# Nanobody variants against a Cytophagales Zn ribbon RNA-binding protein

The target is a Zn ribbon-containing RNA-binding protein from Cytophagales.

Target sequence: MKKYQDFNPRKKEITPLKEAFEELLQAYKLKDRFNERKIVSAWGEMMGNSIASRTSSIYAKDKKLFVKLSSGPIKKELMMNKSRIIHIIEEKFGKGAIEDITFL

Starting nanobody, numbered sequentially along the chain: QVQLVESGGGLVQAGGSLRLSCAASGFTFSLFSMGWYRQAPGKQRELVAAISYEGSTKYGDSVKGRFTISRGNAKNTVYLQMNSLSVEDTAVYYCARPGLLSGLGDDESNVDYWGQGTQVTVSS

In silico complex, binder last:
């Protein structure tokens, strides 16, 4: 429900600018969440079946990817290849799409 | 969708040469190792050559010195130059993308994606 319109020019001028800024912030947050969901959905295609079949869960939050592996040896090897995996993700989704990966 | 499409196979006389190409799509080619495998009638599929994403190569013993693997990252293509061919080189040749964590030239069970194969037949 939209609030009543304020006839004070100074308040109205300040109010639209604040609302525009807040809408820009919300749009950036939604874009980030949308990109994160795309990355999670693409994990199997990017990494291949040998890794996908051993991934028990995966989610993203605040540009960080959290990947749970069903195999300790696979987890260790993925940790040793973290920068390469981030690069693969960035080549598909853009620089800065993911800032870090935690293997659980 | 990962796709690997081989070309360049055919019939060649012993002592001749062929160059195979594998056009790759659906992944960041420059960050993956690639390989060529072959399967002769009645034999298991075997490594011919592999090339890492960093450019290191490995060859099967029977093809060392005769075959050369290379990659063109700008063209998303891996190549196999085959020289001094003999009847024993007759096989279906497969382009492969190994698993991210597999060692260079690992067993075929560590390959994530295969091409459909191209026939190479060497006549005497």
């Amino acid at each position: 429900m939209k609030k009543y319109q304020d006839f004070n020019p100074r308040k109205k001028e300040i109010t639209p600018l604040k609302e525009a800024f807040e809408e820009l912030l919300q749009a950036y947050k939604l874009k980030d969440r949308f990109n994160e969901r795309k990355i999670v959905s693409a994990w199997g295609e990017m990494m291949g079946n040998s890794i996908a079949s051993r991934t028990s869960s995966i989610y993203a939050k605040d540009k960080k990817l959290f990947v749970k592996l069903s195999s300790g040896p696979i987890k260790k090897e993925l940790m040793m290849n973290k920068s390469r995996i981030i690069h693969i993700i960035e080549e598909k989704f853009g620089k800065g799409a993911i800032e870090d990966i935690t293997f659980l | 969708q990962v796709q690997l499409v081989e070309s360049g196979g055919g019939l060649v006389q012993a002592g001749g040469s062929l160059r195979l190409s594998c056009a790759a799509s659906g992944f960041t080619f420059s960050l993956f190792s690639m390989g060529w495998y072959r399967q002769a009638p009645g034999k298991q599929r075997e490594l011919v050559a592999a090339i890492s994403y960093e450019g290191s190569t490995k060859y099967g013993d029977s093809v060392k010195g005769r075959f050369t693997i290379s990659r063109g990252n700008a063209k998303n293509t891996v190549y196999l130059q085959m020289n001094s061919l003999s009847v024993e080189d007759t096989a279906v040749y497969y382009c492969a993308r190994p698993g991210l964590l597999s060692g260079l030239g690992d067993d075929e069970s560590n390959v994530d994606y295969w091409g459909q194969g191209t026939q190479v037949t060497v006549s005497s």

All structures and binding changes described here are computed predictions, not measurements.

## 1. D112E

Once D112E is introduced, the predicted interaction with the target weakens. In the parent, here the starting design, CDR3 residue D112 rests against target G48 and hydrogen-bonds to both the backbone and side chain of target S50. Glutamate keeps the charge but adds a methylene, and the variant cannot be placed reliably on the target. The extra length probably carries the carboxylate past its partners.

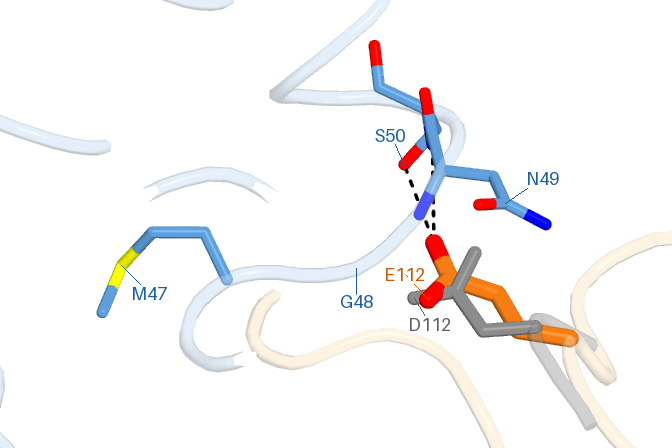
D112E beside target M47, G48, N49 and S50, with the old side chain gray, the new one orange and target residues blue. Only one of the repeated predictions is pictured each time, with dashes for its possible hydrogen bonds; the discussion ignores those that don't recur across predictions.

## 2. T28Y

The T28Y variant should bind the target far less tightly than the parent. T28, in CDR1, lies against target E91 on a helix. With tyrosine there is no dependable model of the complex, perhaps because the ring needs more room than the helix leaves.

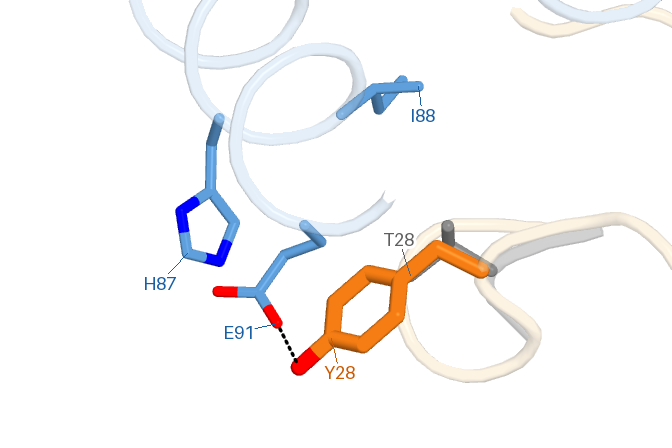
T28Y with target H87, I88 and E91.

## 3. L100F

Were the binder to take on L100F, the expected result would be improved binding. L100, in CDR3, touches target I51, R84 and I88. Phenylalanine keeps the last two, adds target M47, L78, N81 and I85, and makes a backbone hydrogen bond to R84. The ring appears to fill this largely nonpolar space between helices better than leucine does. L100F is carried forward as the new parent.

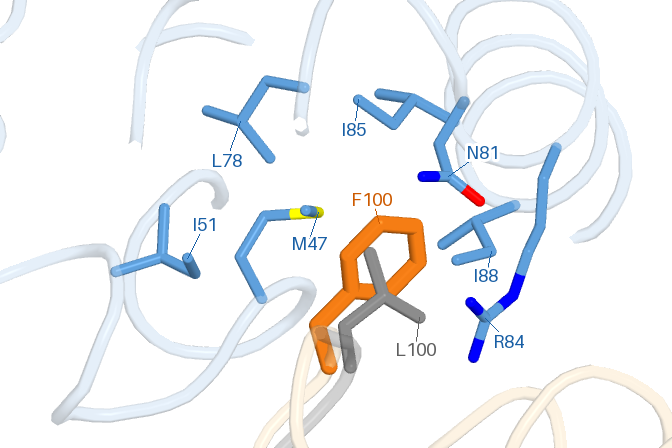
L100F among target M47, I51, L78, N81, R84, I85 and I88.

## 4. F100E

F100E is predicted to make the binder hold the target about as well as before. Glutamate gives up all of the ring's contacts and only grazes target E77. Meanwhile, binder L101 leaves target I74, picks up M47 and N81, and forms a backbone hydrogen bond to E77. The loop may compensate by letting L101 take over part of the ring's role. With no clear gain, the parent keeps F100.

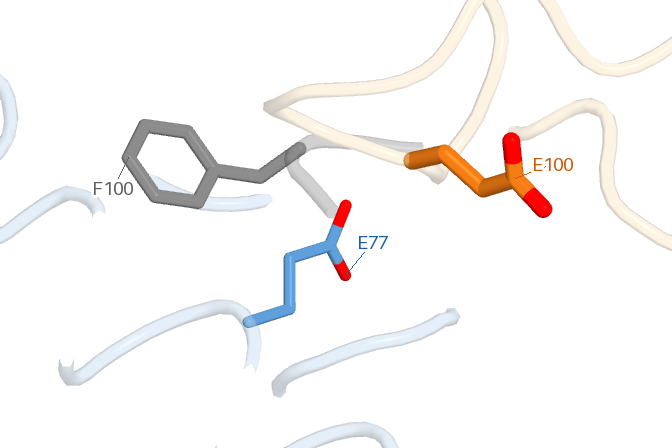
F100E near target E77, with the parent overlaid on the variant's pose.

## 5. Y113R

With Y113R in place, the modelled interaction weakens. Y113, in CDR3, only brushes target G44, E45 and G48. Arginine makes no lasting contact, even with the acidic E45 nearby. Such light contacts do not readily explain the loss, though the tyrosine may help support its own loop.

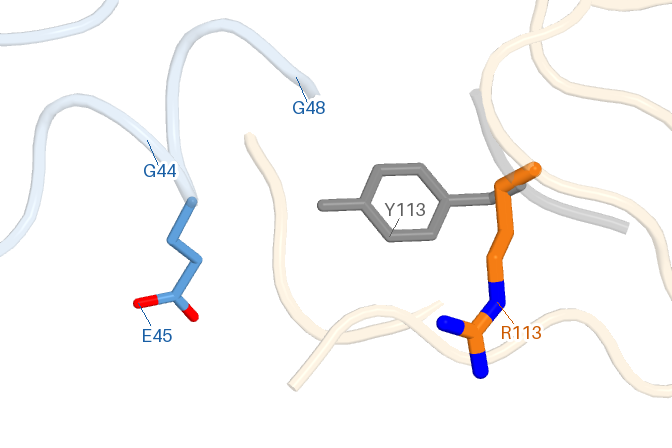
Y113R with target G44, E45 and G48.

## 6. D112F

The D112F variant is expected to bind much less tightly than the parent. A phenyl ring cannot reproduce aspartate's hydrogen bonds to target S50. It finds no stable contact of its own, and the binder sits differently on the target, which suggests that the polar link helps set its orientation.

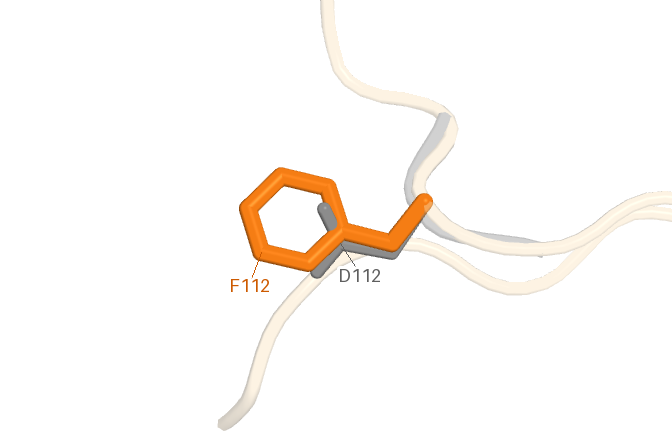
D112F with the parent overlaid on the variant's pose and no target residue close enough to draw.

## 7. T28W

Were the binder to carry T28W, a large loss of binding would be predicted. The bulkiest aromatic side chain replaces the small threonine next to target E91, and no trustworthy bound arrangement emerges. As with tyrosine, crowding against the helix is a likely cause.

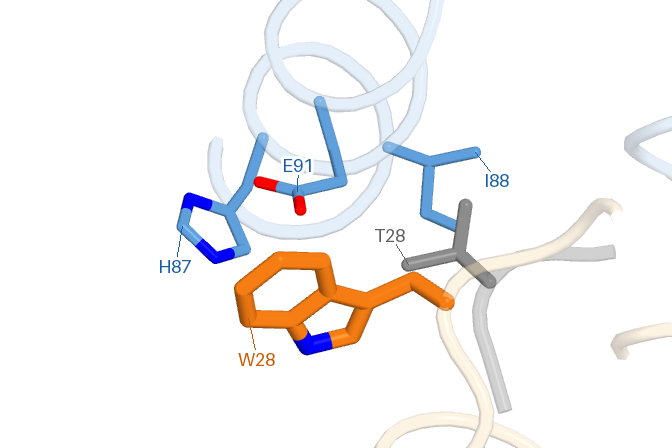
T28W with target H87, I88 and E91.

## 8. G99H

The prediction for G99H is much worse binding. G99, in CDR3, scarcely reaches target S50, whereas histidine presses against it. The added contact does not explain the result. The loop may need glycine's flexibility, or its lack of bulk so near the serine that binder D112 engages.

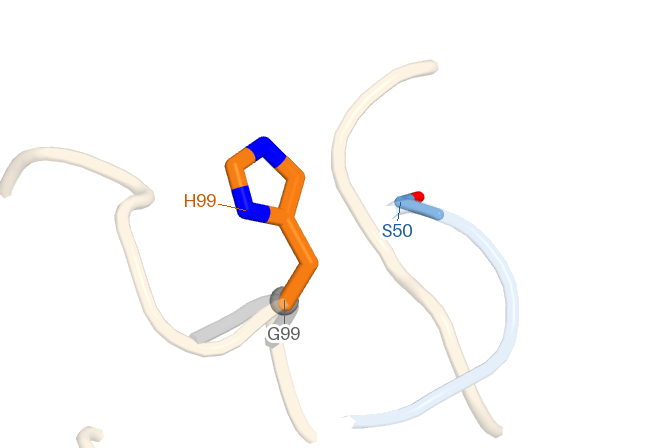
G99H beside target S50.

## 9. L31I

Once L31I is introduced, the computed interaction weakens sharply. L31, in CDR1, lies against target H87 and I88 and makes a backbone hydrogen bond to target R84. Isoleucine retains all of these, so the contacts leave the loss unexplained. One possibility is that branching next to the backbone fits this loop poorly.

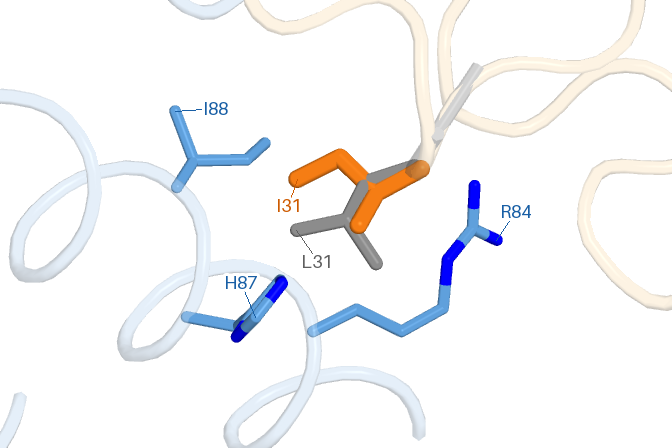
L31I with target R84, H87 and I88.

## 10. L31Y

The L31Y variant is predicted to bind more tightly than the parent. Tyrosine preserves the backbone hydrogen bond to target R84 and the contacts with H87 and I88, and now also leans on R84 and E91. Its flat ring and polar tip plausibly suit a helix face that mixes charged and nonpolar side chains. L31Y joins L100F in the parent.

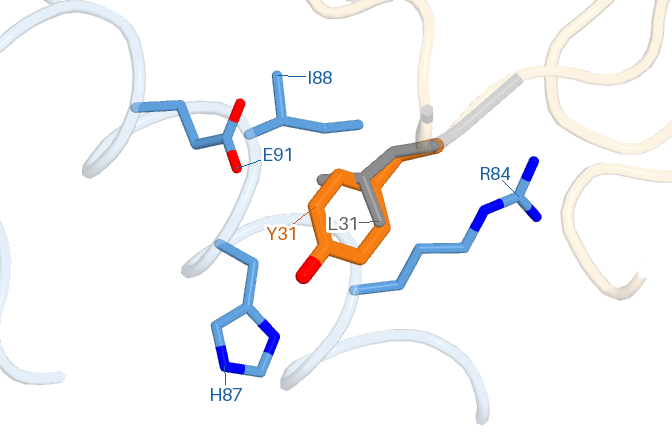
L31Y with target R84, H87, I88 and E91.

## 11. F100L

Were the binder to revert through F100L, the modelled result would be a large loss of binding. Leucine touches target I51, R84, I85 and I88 and keeps the backbone hydrogen bond to R84, but no longer reaches M47, L78 or N81. Binder D112 also trades its bond to the target S50 side chain for one to the N49 backbone. The ring's longer reach seems to remain an advantage over leucine with Y31 present, and F100 stays.

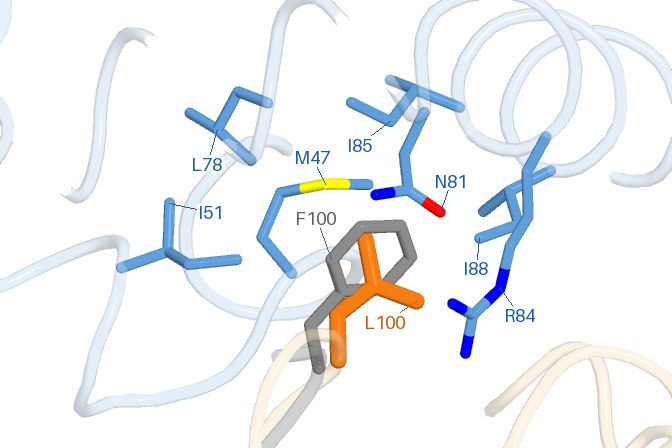
F100L among target M47, I51, L78, N81, R84, I85 and I88.

## 12. T28A

T28A is computed to make the nanobody bind the target better. In the current parent, T28 touches target I88 and E91, and alanine touches the same pair, so no new contact accounts for the gain. Given the tyrosine and tryptophan results, a smaller side chain may simply let CDR1 settle more comfortably against the helix. The parent now carries T28A, L31Y and L100F.

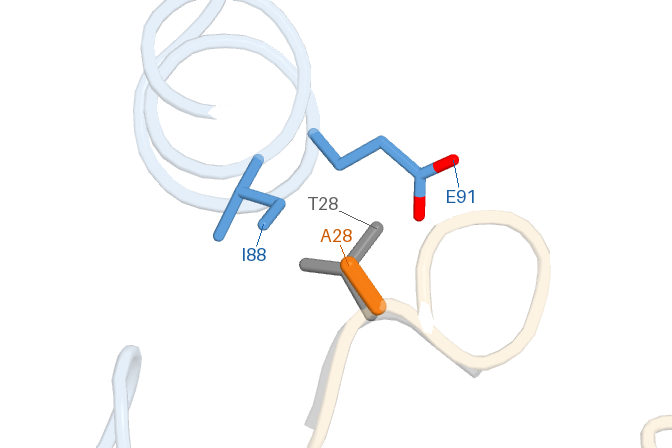
T28A beside target I88 and E91.

## 13. R97F

With R97F introduced, the predicted interaction becomes far weaker. R97, at the base of CDR3, skims target E45, M46, M47 and G48. Phenylalanine holds no consistent contact, and binder L101 loses target E77 and L78. This knock-on effect suggests that arginine helps position CDR3, and its charge may also suit the nearby target E45.

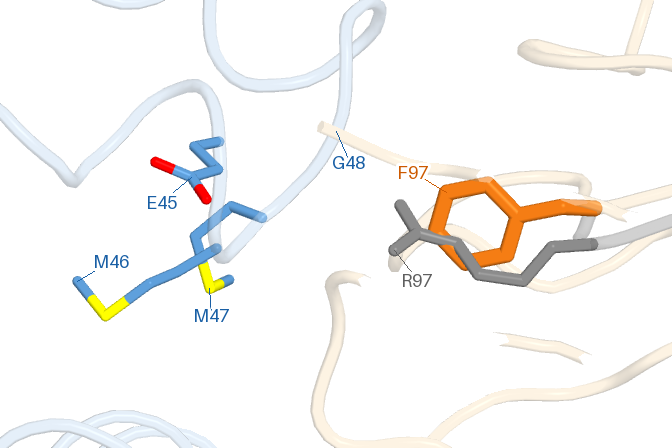
R97F with target E45, M46, M47 and G48.

## 14. D112Q

The D112Q variant should, by prediction, bind far less tightly than the parent. Glutamine can form hydrogen bonds, but it is neutral and longer than aspartate, and the binder's placement becomes uncertain. Together with the glutamate and phenylalanine variants, this points to a need for a short carboxylate at target S50. That residue lies near the start of a helix, where exposed backbone NH groups commonly favor aspartate.

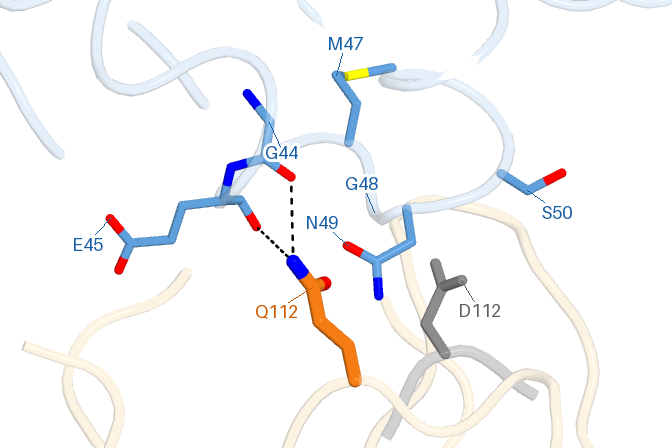
D112Q with target G44, E45, M47, G48, N49 and S50.

## 15. F32G

Were the binder to take on F32G, a steep drop in binding would be expected. F32, in CDR1, sits against target I88, while glycine makes only a glancing contact with target R84. Binder Y31 also stops packing against R84, and binder F100 loses target I51. The F32 ring therefore seems to brace the other aromatic residues as well as touching the target itself.

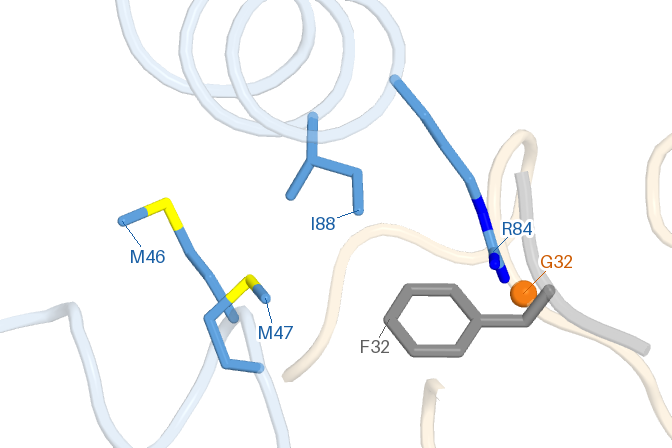
F32G with target M46, M47, R84 and I88.

## 16. A28K

A28K is predicted to make binding much worse. A long, charged side chain replaces the methyl group against target I88 and E91, and the complex can no longer be modelled with confidence. Lysine could in principle pair with E91, but its size probably outweighs that attraction. The parent keeps A28.

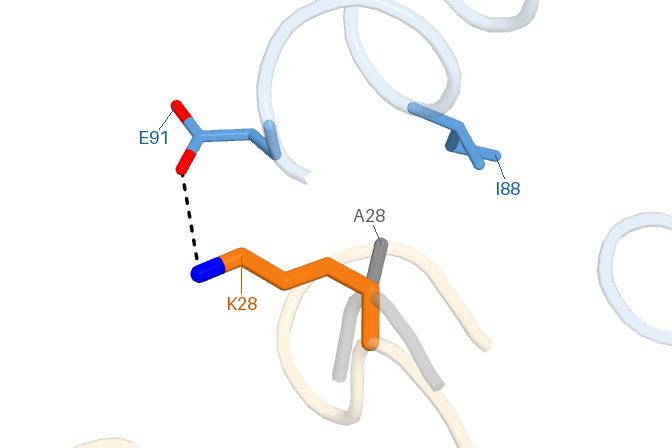
A28K beside target I88 and E91.

## The best design

The best design combines T28A, L31Y and L100F. It is predicted to bind far better than the starting nanobody, and its interface is modelled with confidence.

Final sequence: QVQLVESGGGLVQAGGSLRLSCAASGFAFSYFSMGWYRQAPGKQRELVAAISYEGSTKYGDSVKGRFTISRGNAKNTVYLQMNSLSVEDTAVYYCARPGFLSGLGDDESNVDYWGQGTQVTVSS

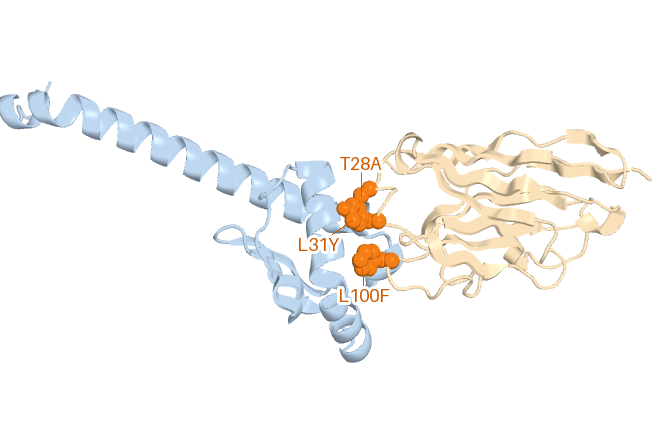
The final complex, with the target pale blue, the binder pale orange and the side chains changed by T28A, L31Y and L100F as orange spheres.

## What this target wants from a binder

The predictions favor aromatic and nonpolar cover for the target helix bearing R84, H87, I88 and E91. In CDR1, that means tyrosine at 31, phenylalanine at 32 and a small residue at 28, where alanine is the best of those tried. Binder Y53 also lies against target R84, and binder Q1 makes a backbone hydrogen bond to target E45, though neither position is varied.

In CDR3, F100 and the unvaried L101 cover the nonpolar surface around target M47, I51 and L78. Phenylalanine is preferred to leucine at 100, although glutamate fares about as well as the ring, with L101 shifting its contacts. D112 supplies the polar anchor at target S50, and no replacement tried matches it.

The predictions argue against large side chains at binder position 28, isoleucine at 31, glycine at 32, and longer or uncharged residues at 112. They also favor keeping binder R97, G99 and Y113: each hardly contacts the target, yet the mutation tried at each lowers predicted binding.